# Mutating a nanobody against a bacteriocin immunity protein

The target is a bacteriocin immunity protein from Lactobacillaceae.

Target sequence: MKNRILIWEELDELISDNSLKNAERELFINARNNLNKGKNEQFVAAHLKSQLSFLSFKTPLSAKAVSFFTELSQVYLGYGRRDNISF

Starting nanobody: QVQLQESGGGLVQAGGSLRLSCAASAAKEDIDIMGWYRQAPGKERAAAAAALMGNGGLAADSVKGRFTISRDNAKNTVYLQMNSLKPEDTAVYYCAAFTLDDGLTRYWGQGTQVTVSS

Structure prediction before any mutation:
Amino acid sequence: MKNRILIWEELDELISDNSLKNAERELFINARNNLNKGKNEQFVAAHLKSQLSFLSFKTPLSAKAVSFFTELSQVYLGYGRRDNISF
Amino acid sequence: QVQLQESGGGLVQAGGSLRLSCAASAAKEDIDIMGWYRQAPGKERAAAAAALMGNGGLAADSVKGRFTISRDNAKNTVYLQMNSLKPEDTAVYYCAAFTLDDGLTRYWGQGTQVTVSS
């Protein structure tokens, strides 16, 4: 769980990072807002991963967004098939 | 080197369903994301849905609630379940795959036609 705490602090630092694309920053801000509303961290992480996946499909992600996405995927492992998140 | 094989397209009545499949023949470490683009007549190719390995996916707003993407990591296969089909869903659907390291290099399927009659 300590790695999960550190990743959300890293997300907060990235929100202010000028090298992020606006679309990436908006996703990170939304994730932080959901955490602040008390939504389940595993759900917030799964939703953010899905959003980053779709965004990356539309356009290449910035290097820092790729690094964060990779780390997020390691800290919050998927289900191996499909998750139950409705969009 | 990734080769993608699409299947499941065809002609269907409005309100019907189709399930597209795309199998990748690549080494597992070469593919982070698989998904579907579609290209309607006279329009540019647009992302329809995408999924990360080992995670759920996201579909475009225009098809949310009707299309569901899923992935079988053991078979390197992505599925697009299309329900409540409408004539505006008529398009060539392309499977695509790539790694996060190189978002510019995309492997493409040949495309499969989906035609929805009214």
């Amino acid at each position: 769980m300590k790695n999960r705490i550190l990743i959300w602090e890293e997300l907060d630092e990235l929100i202010s990072d000028n090298s992020l694309k606006n679309a990436e920053r908006e996703l990170f801000i939304n994730a932080r807002n959901n955490l602040n509303k008390g939504k389940n961290e595993q759900f917030v992480a799964a939703h953010l991963k899905s959003q980053l996946s779709f965004l990356s499909f539309k356009t290449p992600l910035s290097a820092k967004a790729v690094s964060f996405f990779t780390e997020l995927s390691q800290v919050y492992l998927g289900y191996g098939r499909r998750d139950n998140i409705s969009f | 080197q990734v080769q993608l094989q699409e299947s499941g397209g065809g002609l269907v009545q409005a309100g019907g369903s189709l399930r597209l499949s795309c199998a990748a023949s690549a080494a597992k470490e070469d593919i982070d994301i698989m998904g579907w683009y579609r290209q309607a007549p006279g329009k540019e190719r647009a992302a329809a849905a995408a999924a990360l390995m080992g995670n759920g996916g996201l579909a475009a707003d225009s098809v949310k609630g009707r299309f569901t993407i899923s992935r079988d990591n053991a078979k390197n296969t992505v599925y697009l379940q299309m329900n409540s089909l409408k004539p505006e869903d008529t398009a060539v659907y392309y499977c695509a795959a790539f790694t996060l390291d190189d978002g510019l290099t995309r492997y493409w399927g040949q495309g499969t036609q989906v035609t929805v009659s009214s």

All structures and binding effects described here are computed predictions, not measurements.

Design 1. I33R+F98I, applied to the starting nanobody, yields a looser predicted binder. The mutations put a charge in CDR1 and remove an aromatic ring from CDR3 (numbering is sequential along each chain). Neither version can be placed reliably on the target, so contacts cannot explain the loss. The starting sequence remains the working design, on which new mutations are made.

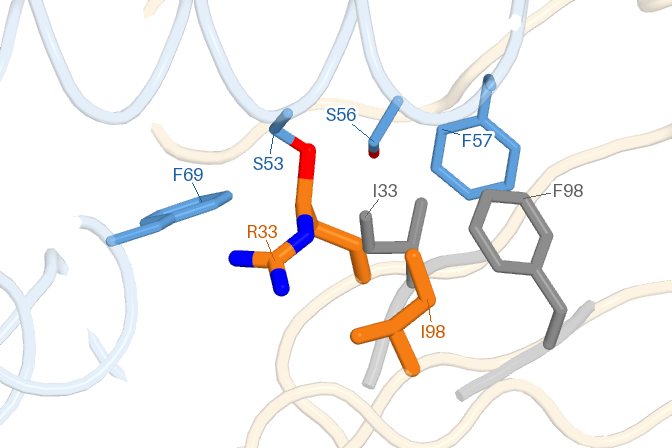
I33R+F98I, with old side chains in gray, new ones in orange, and target S53, S56, F57 and F69 in blue. The close-ups each come from a single predicted structure, whose polar contacts are dashed; some don't hold up in repeat predictions, and the text doesn't count them.

Design 2. By the model's reckoning, the L100W variant is a weaker binder than the working design. This CDR3 position stays hydrophobic but grows much bulkier. Size may be the difficulty, though there is no dependable pose to check this against.

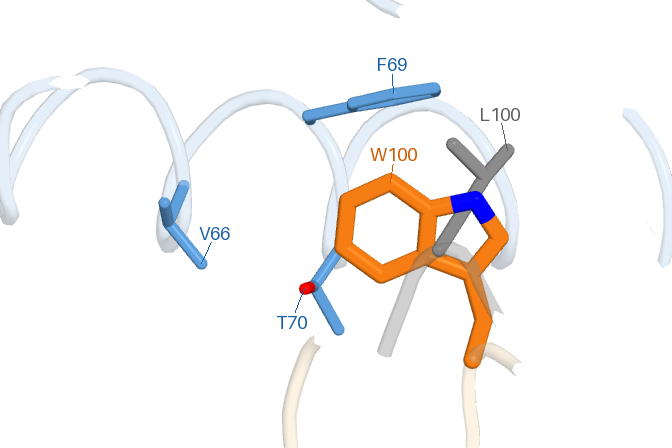
L100W near target V66, F69 and T70, with the old binder laid onto the new pose.

Design 3. The G35F variant is expected to bind less strongly. A large ring replaces a CDR1 glycine, demanding room and restricting the backbone. The binding geometry is uncertain both before and after.

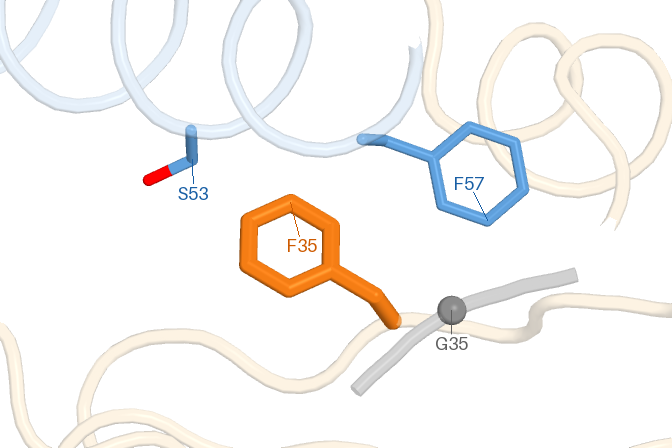
G35F with target S53 and F57.

Design 4. L52M+L58P, applied to the working design, loosens predicted binding. Two CDR2 leucines give way to a flexible methionine and a rigid proline. With no trustworthy pose, and neither mutation tested alone, the cause stays open.

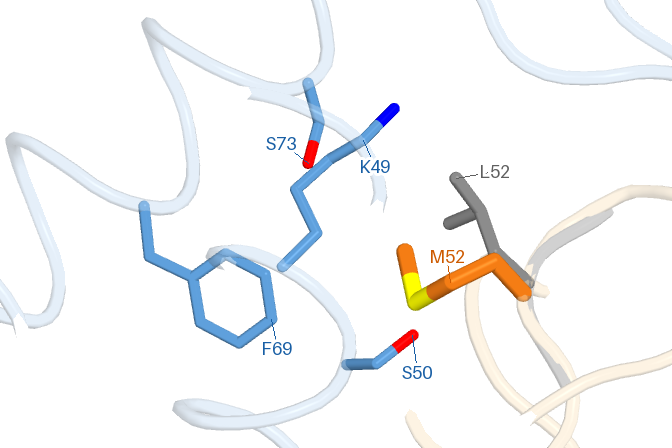
L52M near target K49, S50, F69 and S73, with the old binder overlaid on the new pose.

Design 5. The model rates the N55R+R106I variant a weaker binder than the working design. CDR2 gains a positive charge while CDR3 loses one, and the nanobody still finds no definite place on the target.

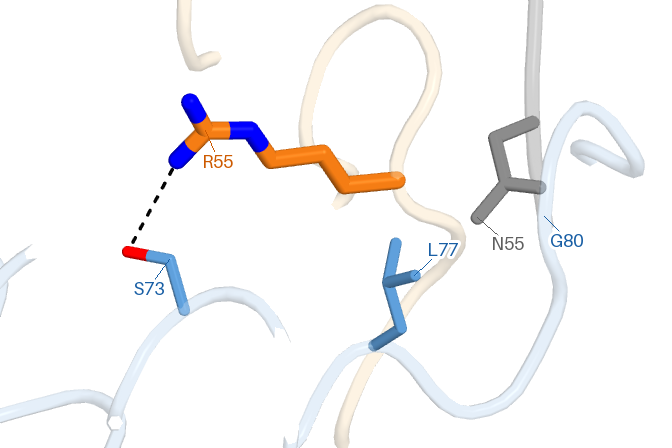
N55R near target S73, L77 and G80, with the old binder overlaid on the new pose.

Design 6. The M34L+G56D variant is predicted to bind about as strongly as the working design. A pose does emerge: L34 in CDR1 grazes target F57, and the backbone of D56 in CDR2 hydrogen-bonds to target S50. Neither contact makes much use of the new side chains, which may explain the lack of gain. The pair is not kept.

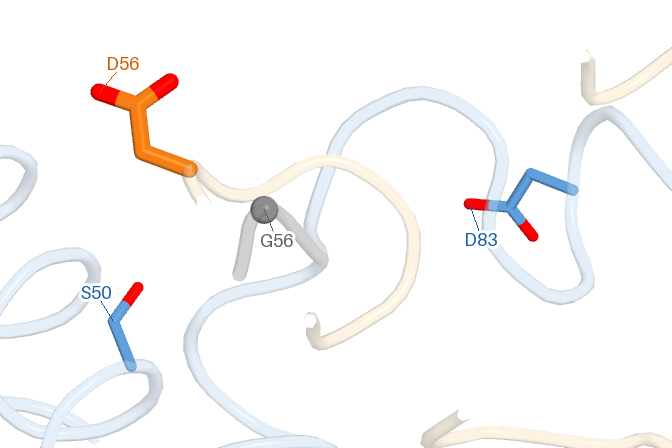
G56D with target S50 and D83.

Design 7. G35R+R106K yields a looser binder in the prediction. The CDR3 mutation preserves a positive charge, while the CDR1 mutation adds a long, charged side chain. The latter is chemically more drastic, but no reliable contacts show which matters.

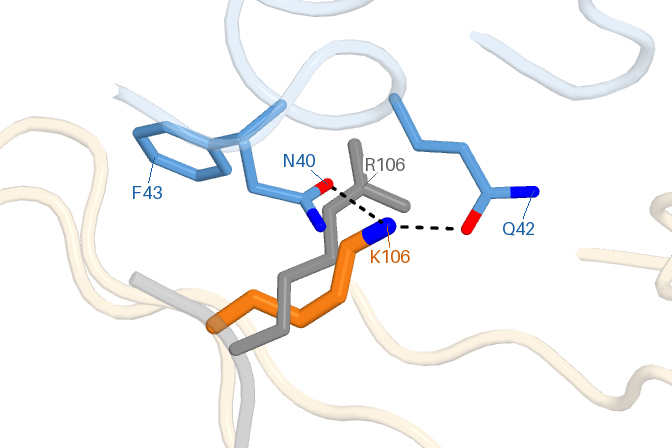
R106K near target N40, Q42 and F43, with the old binder overlaid on the new pose.

Design 8. As modelled, the G35W+G57L variant is a weaker binder than the working design. Glycines in CDR1 and CDR2 both become bulky and hydrophobic. The added nonpolar surface does not settle the nanobody into a clear orientation.

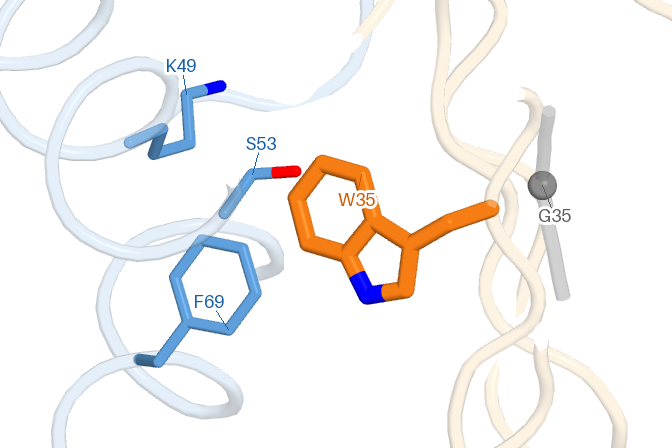
G35W near target K49, S53 and F69, with the old binder overlaid on the new pose.

Design 9. The M34L+R106I variant is expected to bind less strongly, and its placement is unresolved. Every design replacing binder R106 has lost ground, which suggests that this CDR3 arginine is useful, although a second mutation is present each time.

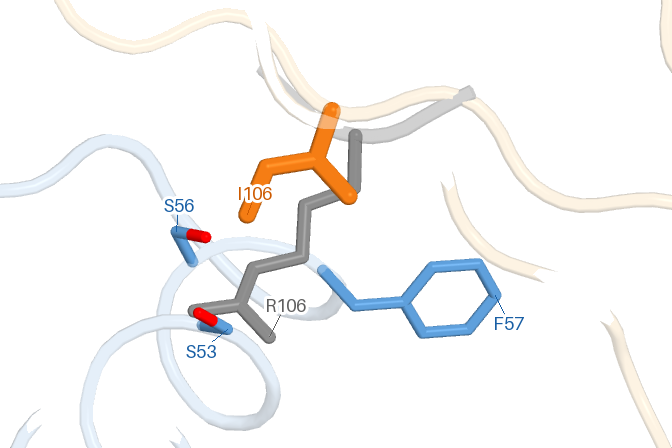
R106I near target S53, S56 and F57, with the old binder overlaid on the new pose.

Design 10. G35L, applied alone, yields a looser predicted binder, again without a credible pose. Aromatic, charged and aliphatic replacements at binder position 35 have all accompanied losses, two of them as single mutations. A reasonable inference is that this position has little room for a large side chain.

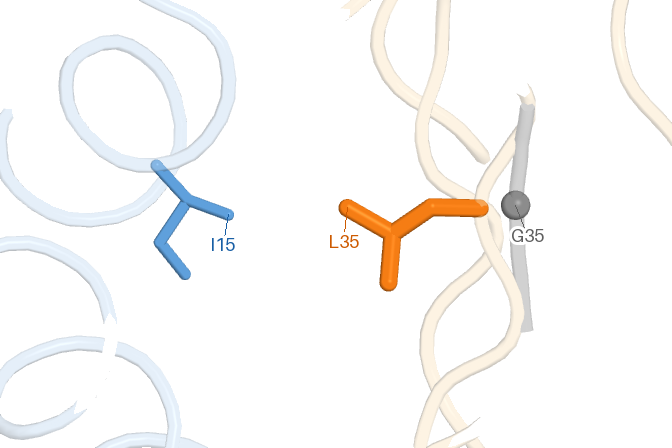
G35L near target I15, with the old binder overlaid on the new pose.

Design 11. By the model's reckoning, the L52N variant is a stronger binder than the working design. The nanobody now takes a defined pose, in which N52 in CDR2 hydrogen-bonds to target S53 and to the backbone of target K49. Asparagine is close to leucine in shape, but its amide can donate and accept hydrogen bonds. That plausibly suits this polar patch of helix better than leucine or the methionine tried earlier. L52N enters the working design.

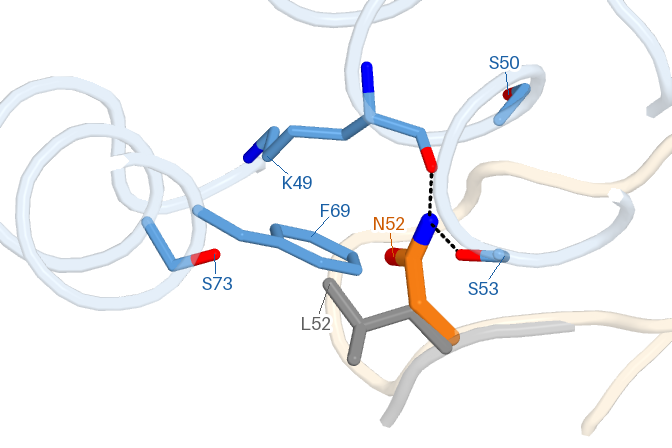
L52N with target K49, S50, S53, F69 and S73.

Design 12. The A50L+G54R variant is predicted to bind far less strongly. In the working design's CDR2, A50 rests against target F54 and F57, and G54 just reaches target G78. Enlarging both leaves the nanobody without a reliable pose. Small residues may be what lets this segment approach so closely, though either mutation could be responsible.

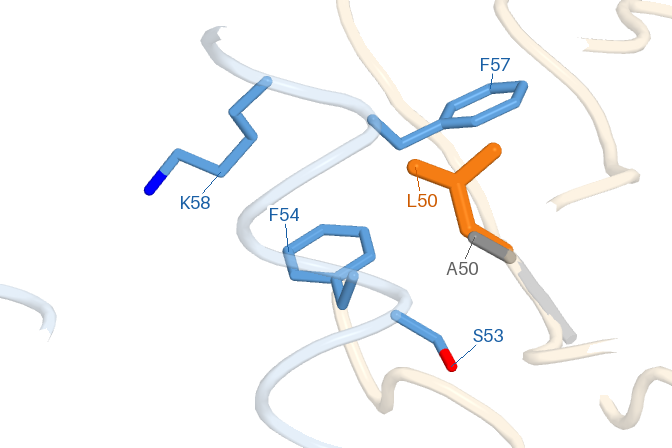
A50L near target S53, F54, F57 and K58, with the variant laid onto the earlier design's pose.

Design 13. I33V+M53D, applied to the working design, yields a tighter predicted binder. V33 in CDR1 keeps the isoleucine's contacts with target S53, F57 and F69. In CDR2, M53 has no consistent partner, whereas D53 forms salt bridges with target K49 and R81, hydrogen-bonds to the backbone of target G78, and lies against G78 and R81. The pose shifts: binder D30 gains packing and a salt bridge with target R81, and binder A47 meets target K58. Hydrogen bonds from binder N52 to target S53 and from the binder's G57 backbone to target S50 are lost. An acid between two basic residues is an appealing explanation, but the mutations are not tested separately. Both are carried forward.

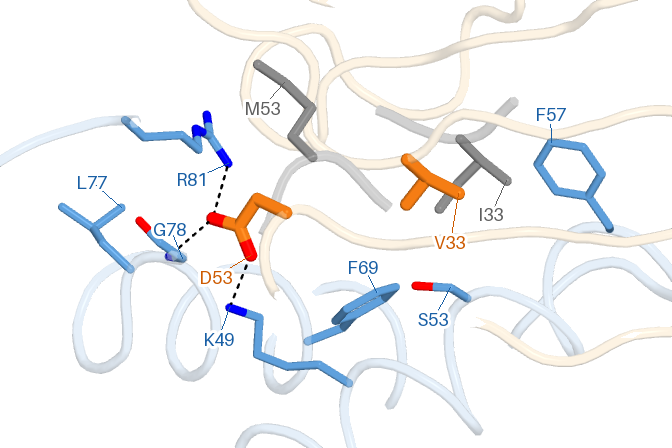
I33V+M53D with target K49, S53, F57, F69, G78 and R81.

Design 14. The model rates the D30E+D32Y variant a far weaker binder than the working design. Both CDR1 aspartates form salt bridges with target R81 beforehand. Afterwards, E30 only brushes target L77, and Y32 lies against target F69 and S73. The pose moves, and binder D53 loses its own salt bridge to R81 and its packing against G78 and R81. The new aromatic contacts apparently cannot make up for this dismantled charge network.

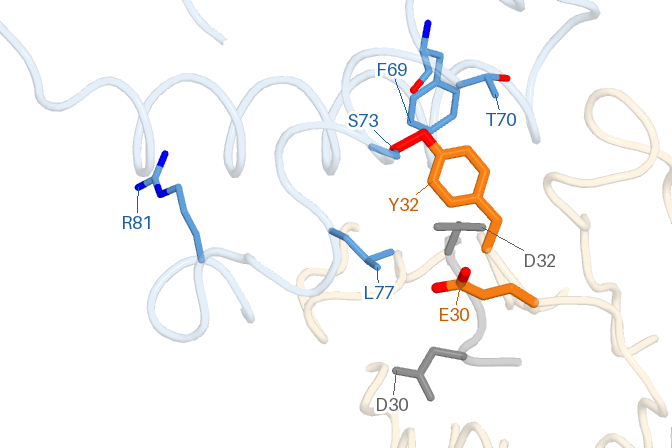
D30E+D32Y with target F69, S73, L77 and R81.

Design 15. The L100T variant is expected to bind less strongly. L100 in CDR3 nestles against target F69 and T70, while the shorter, more polar threonine only skims T70. Since tryptophan also fares worse in the starting sequence, a medium-sized hydrophobic side chain seems to fit best here.

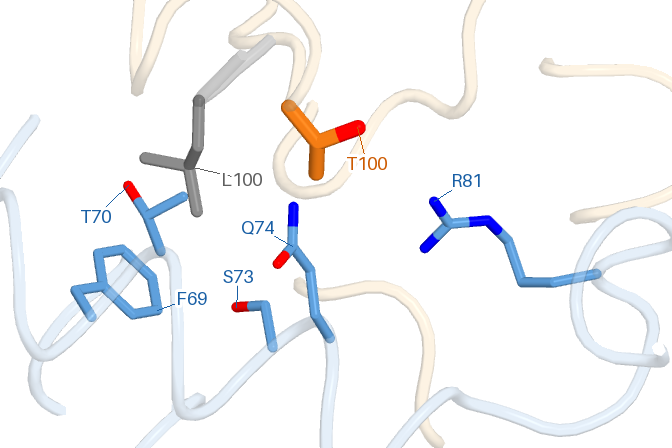
L100T with target F69, T70 and S73.

Design 16. G35W+G54R yields a far looser binder in the prediction. Binder G35 and G54 make glancing contact with target F57 and G78 respectively, and replacing them leaves no well-defined pose. The result fits the earlier losses involving both positions: a light contact at a glycine may signal a tight space rather than a cavity to fill.

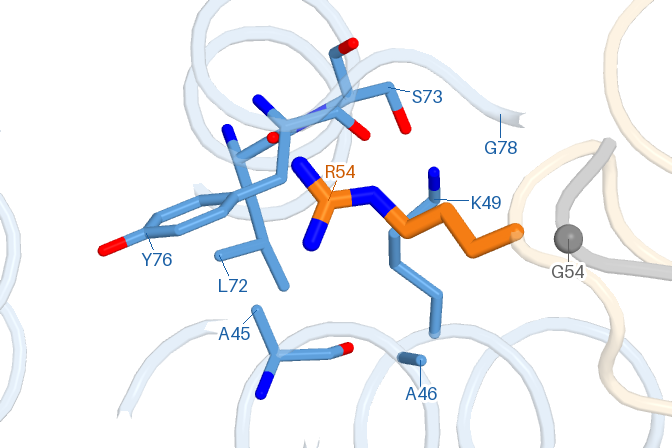
G54R near target A46, K49, Y76 and G78, with the variant laid onto the earlier design's pose.

Design 17. By the model's reckoning, the D30R+F98L variant is a stronger binder than the working design. In CDR1, position 30 gives up its salt bridge and packing with target R81, and the arginine leans on target L77. In CDR3, L98 retains the phenylalanine's contact with target F57 but not with S56. Binder D32 also loses its salt bridge to R81, and binder D53 its packing against G78 and R81. These changes are mostly losses and do not explain the gain, though they suggest that the CDR1 salt bridges are dispensable. Both mutations join the working design.

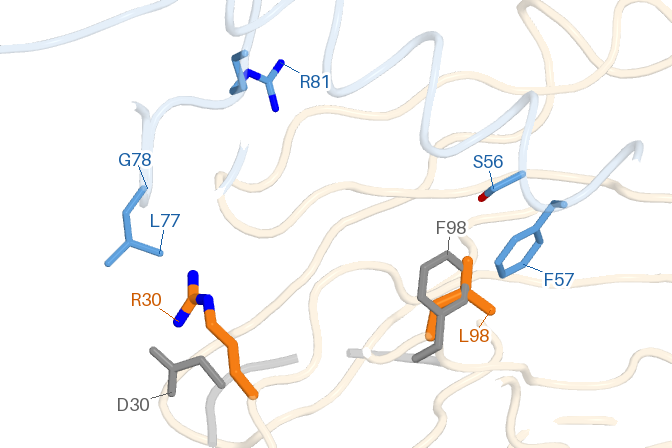
D30R+F98L with target S56, F57, L77 and R81.

Design 18. The L58R+L98Y variant is predicted to bind far less strongly. R58 in CDR2 touches the same target residues as the leucine (S50, Q51 and F54), and Y98 in CDR3 contacts target S56 as well as F57. However, binder A50 loses contact with target S53, and binder N52 loses a hydrogen bond to target S50. A charge beside target F54 may be costly, or the larger ring may nudge the surfaces apart. Neither mutation is kept.

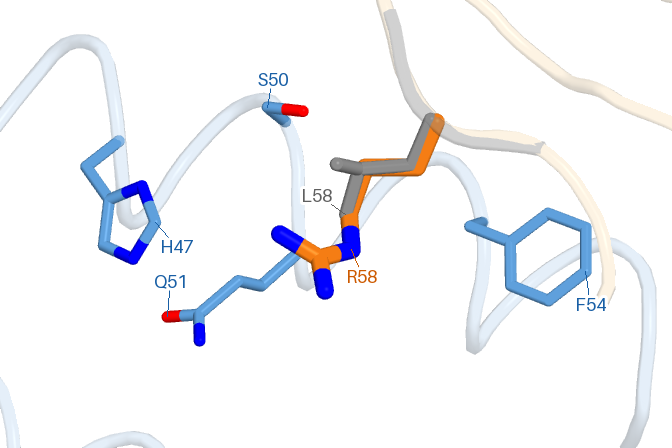
L58R with target H47, S50, Q51 and F54.

The best overall is design 17, which carries D30R+I33V+L52N+M53D+F98L. Its predicted binding is far better than that of the starting nanobody, although its interface is modelled with only moderate confidence.

Final sequence: QVQLQESGGGLVQAGGSLRLSCAASAAKERIDVMGWYRQAPGKERAAAAAANDGNGGLAADSVKGRFTISRDNAKNTVYLQMNSLKPEDTAVYYCAALTLDDGLTRYWGQGTQVTVSS

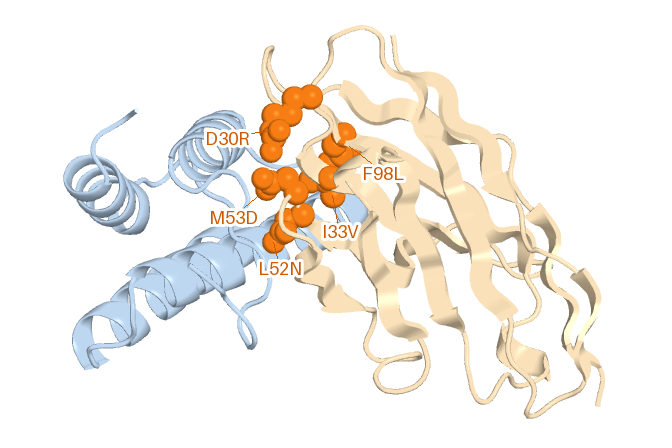
The whole final complex, with the target in pale blue, the binder in pale orange, and side chains that differ from the start as orange spheres.

For this target, the predictions favor compact hydrophobic side chains over the helical patch formed by target F54, F57 and F69. Binder V33, A47, A50, L58, A96, L98 and L100 cover these rings. Framework Y37 also lies against target F57 and hydrogen-bonds to its backbone, while binder R106 bonds to the backbone of target S56. Binder R30 and L104 extend the contact to target L77 and V66 respectively.

Beside that patch, the predictions favor short polar residues in CDR2. Asparagine at 52, the only gain isolated by a single mutation, ends up against target K49 and hydrogen-bonded to target S50. Aspartate at 53 pairs with target K49 and bonds to the backbone of target G78. The predictions disfavor large side chains at binder position 35, and tryptophan or threonine at 100. On the less direct evidence of paired mutations, they also argue against enlarging binder A50 or G54, replacing binder L58 or R106, and introducing D30E+D32Y.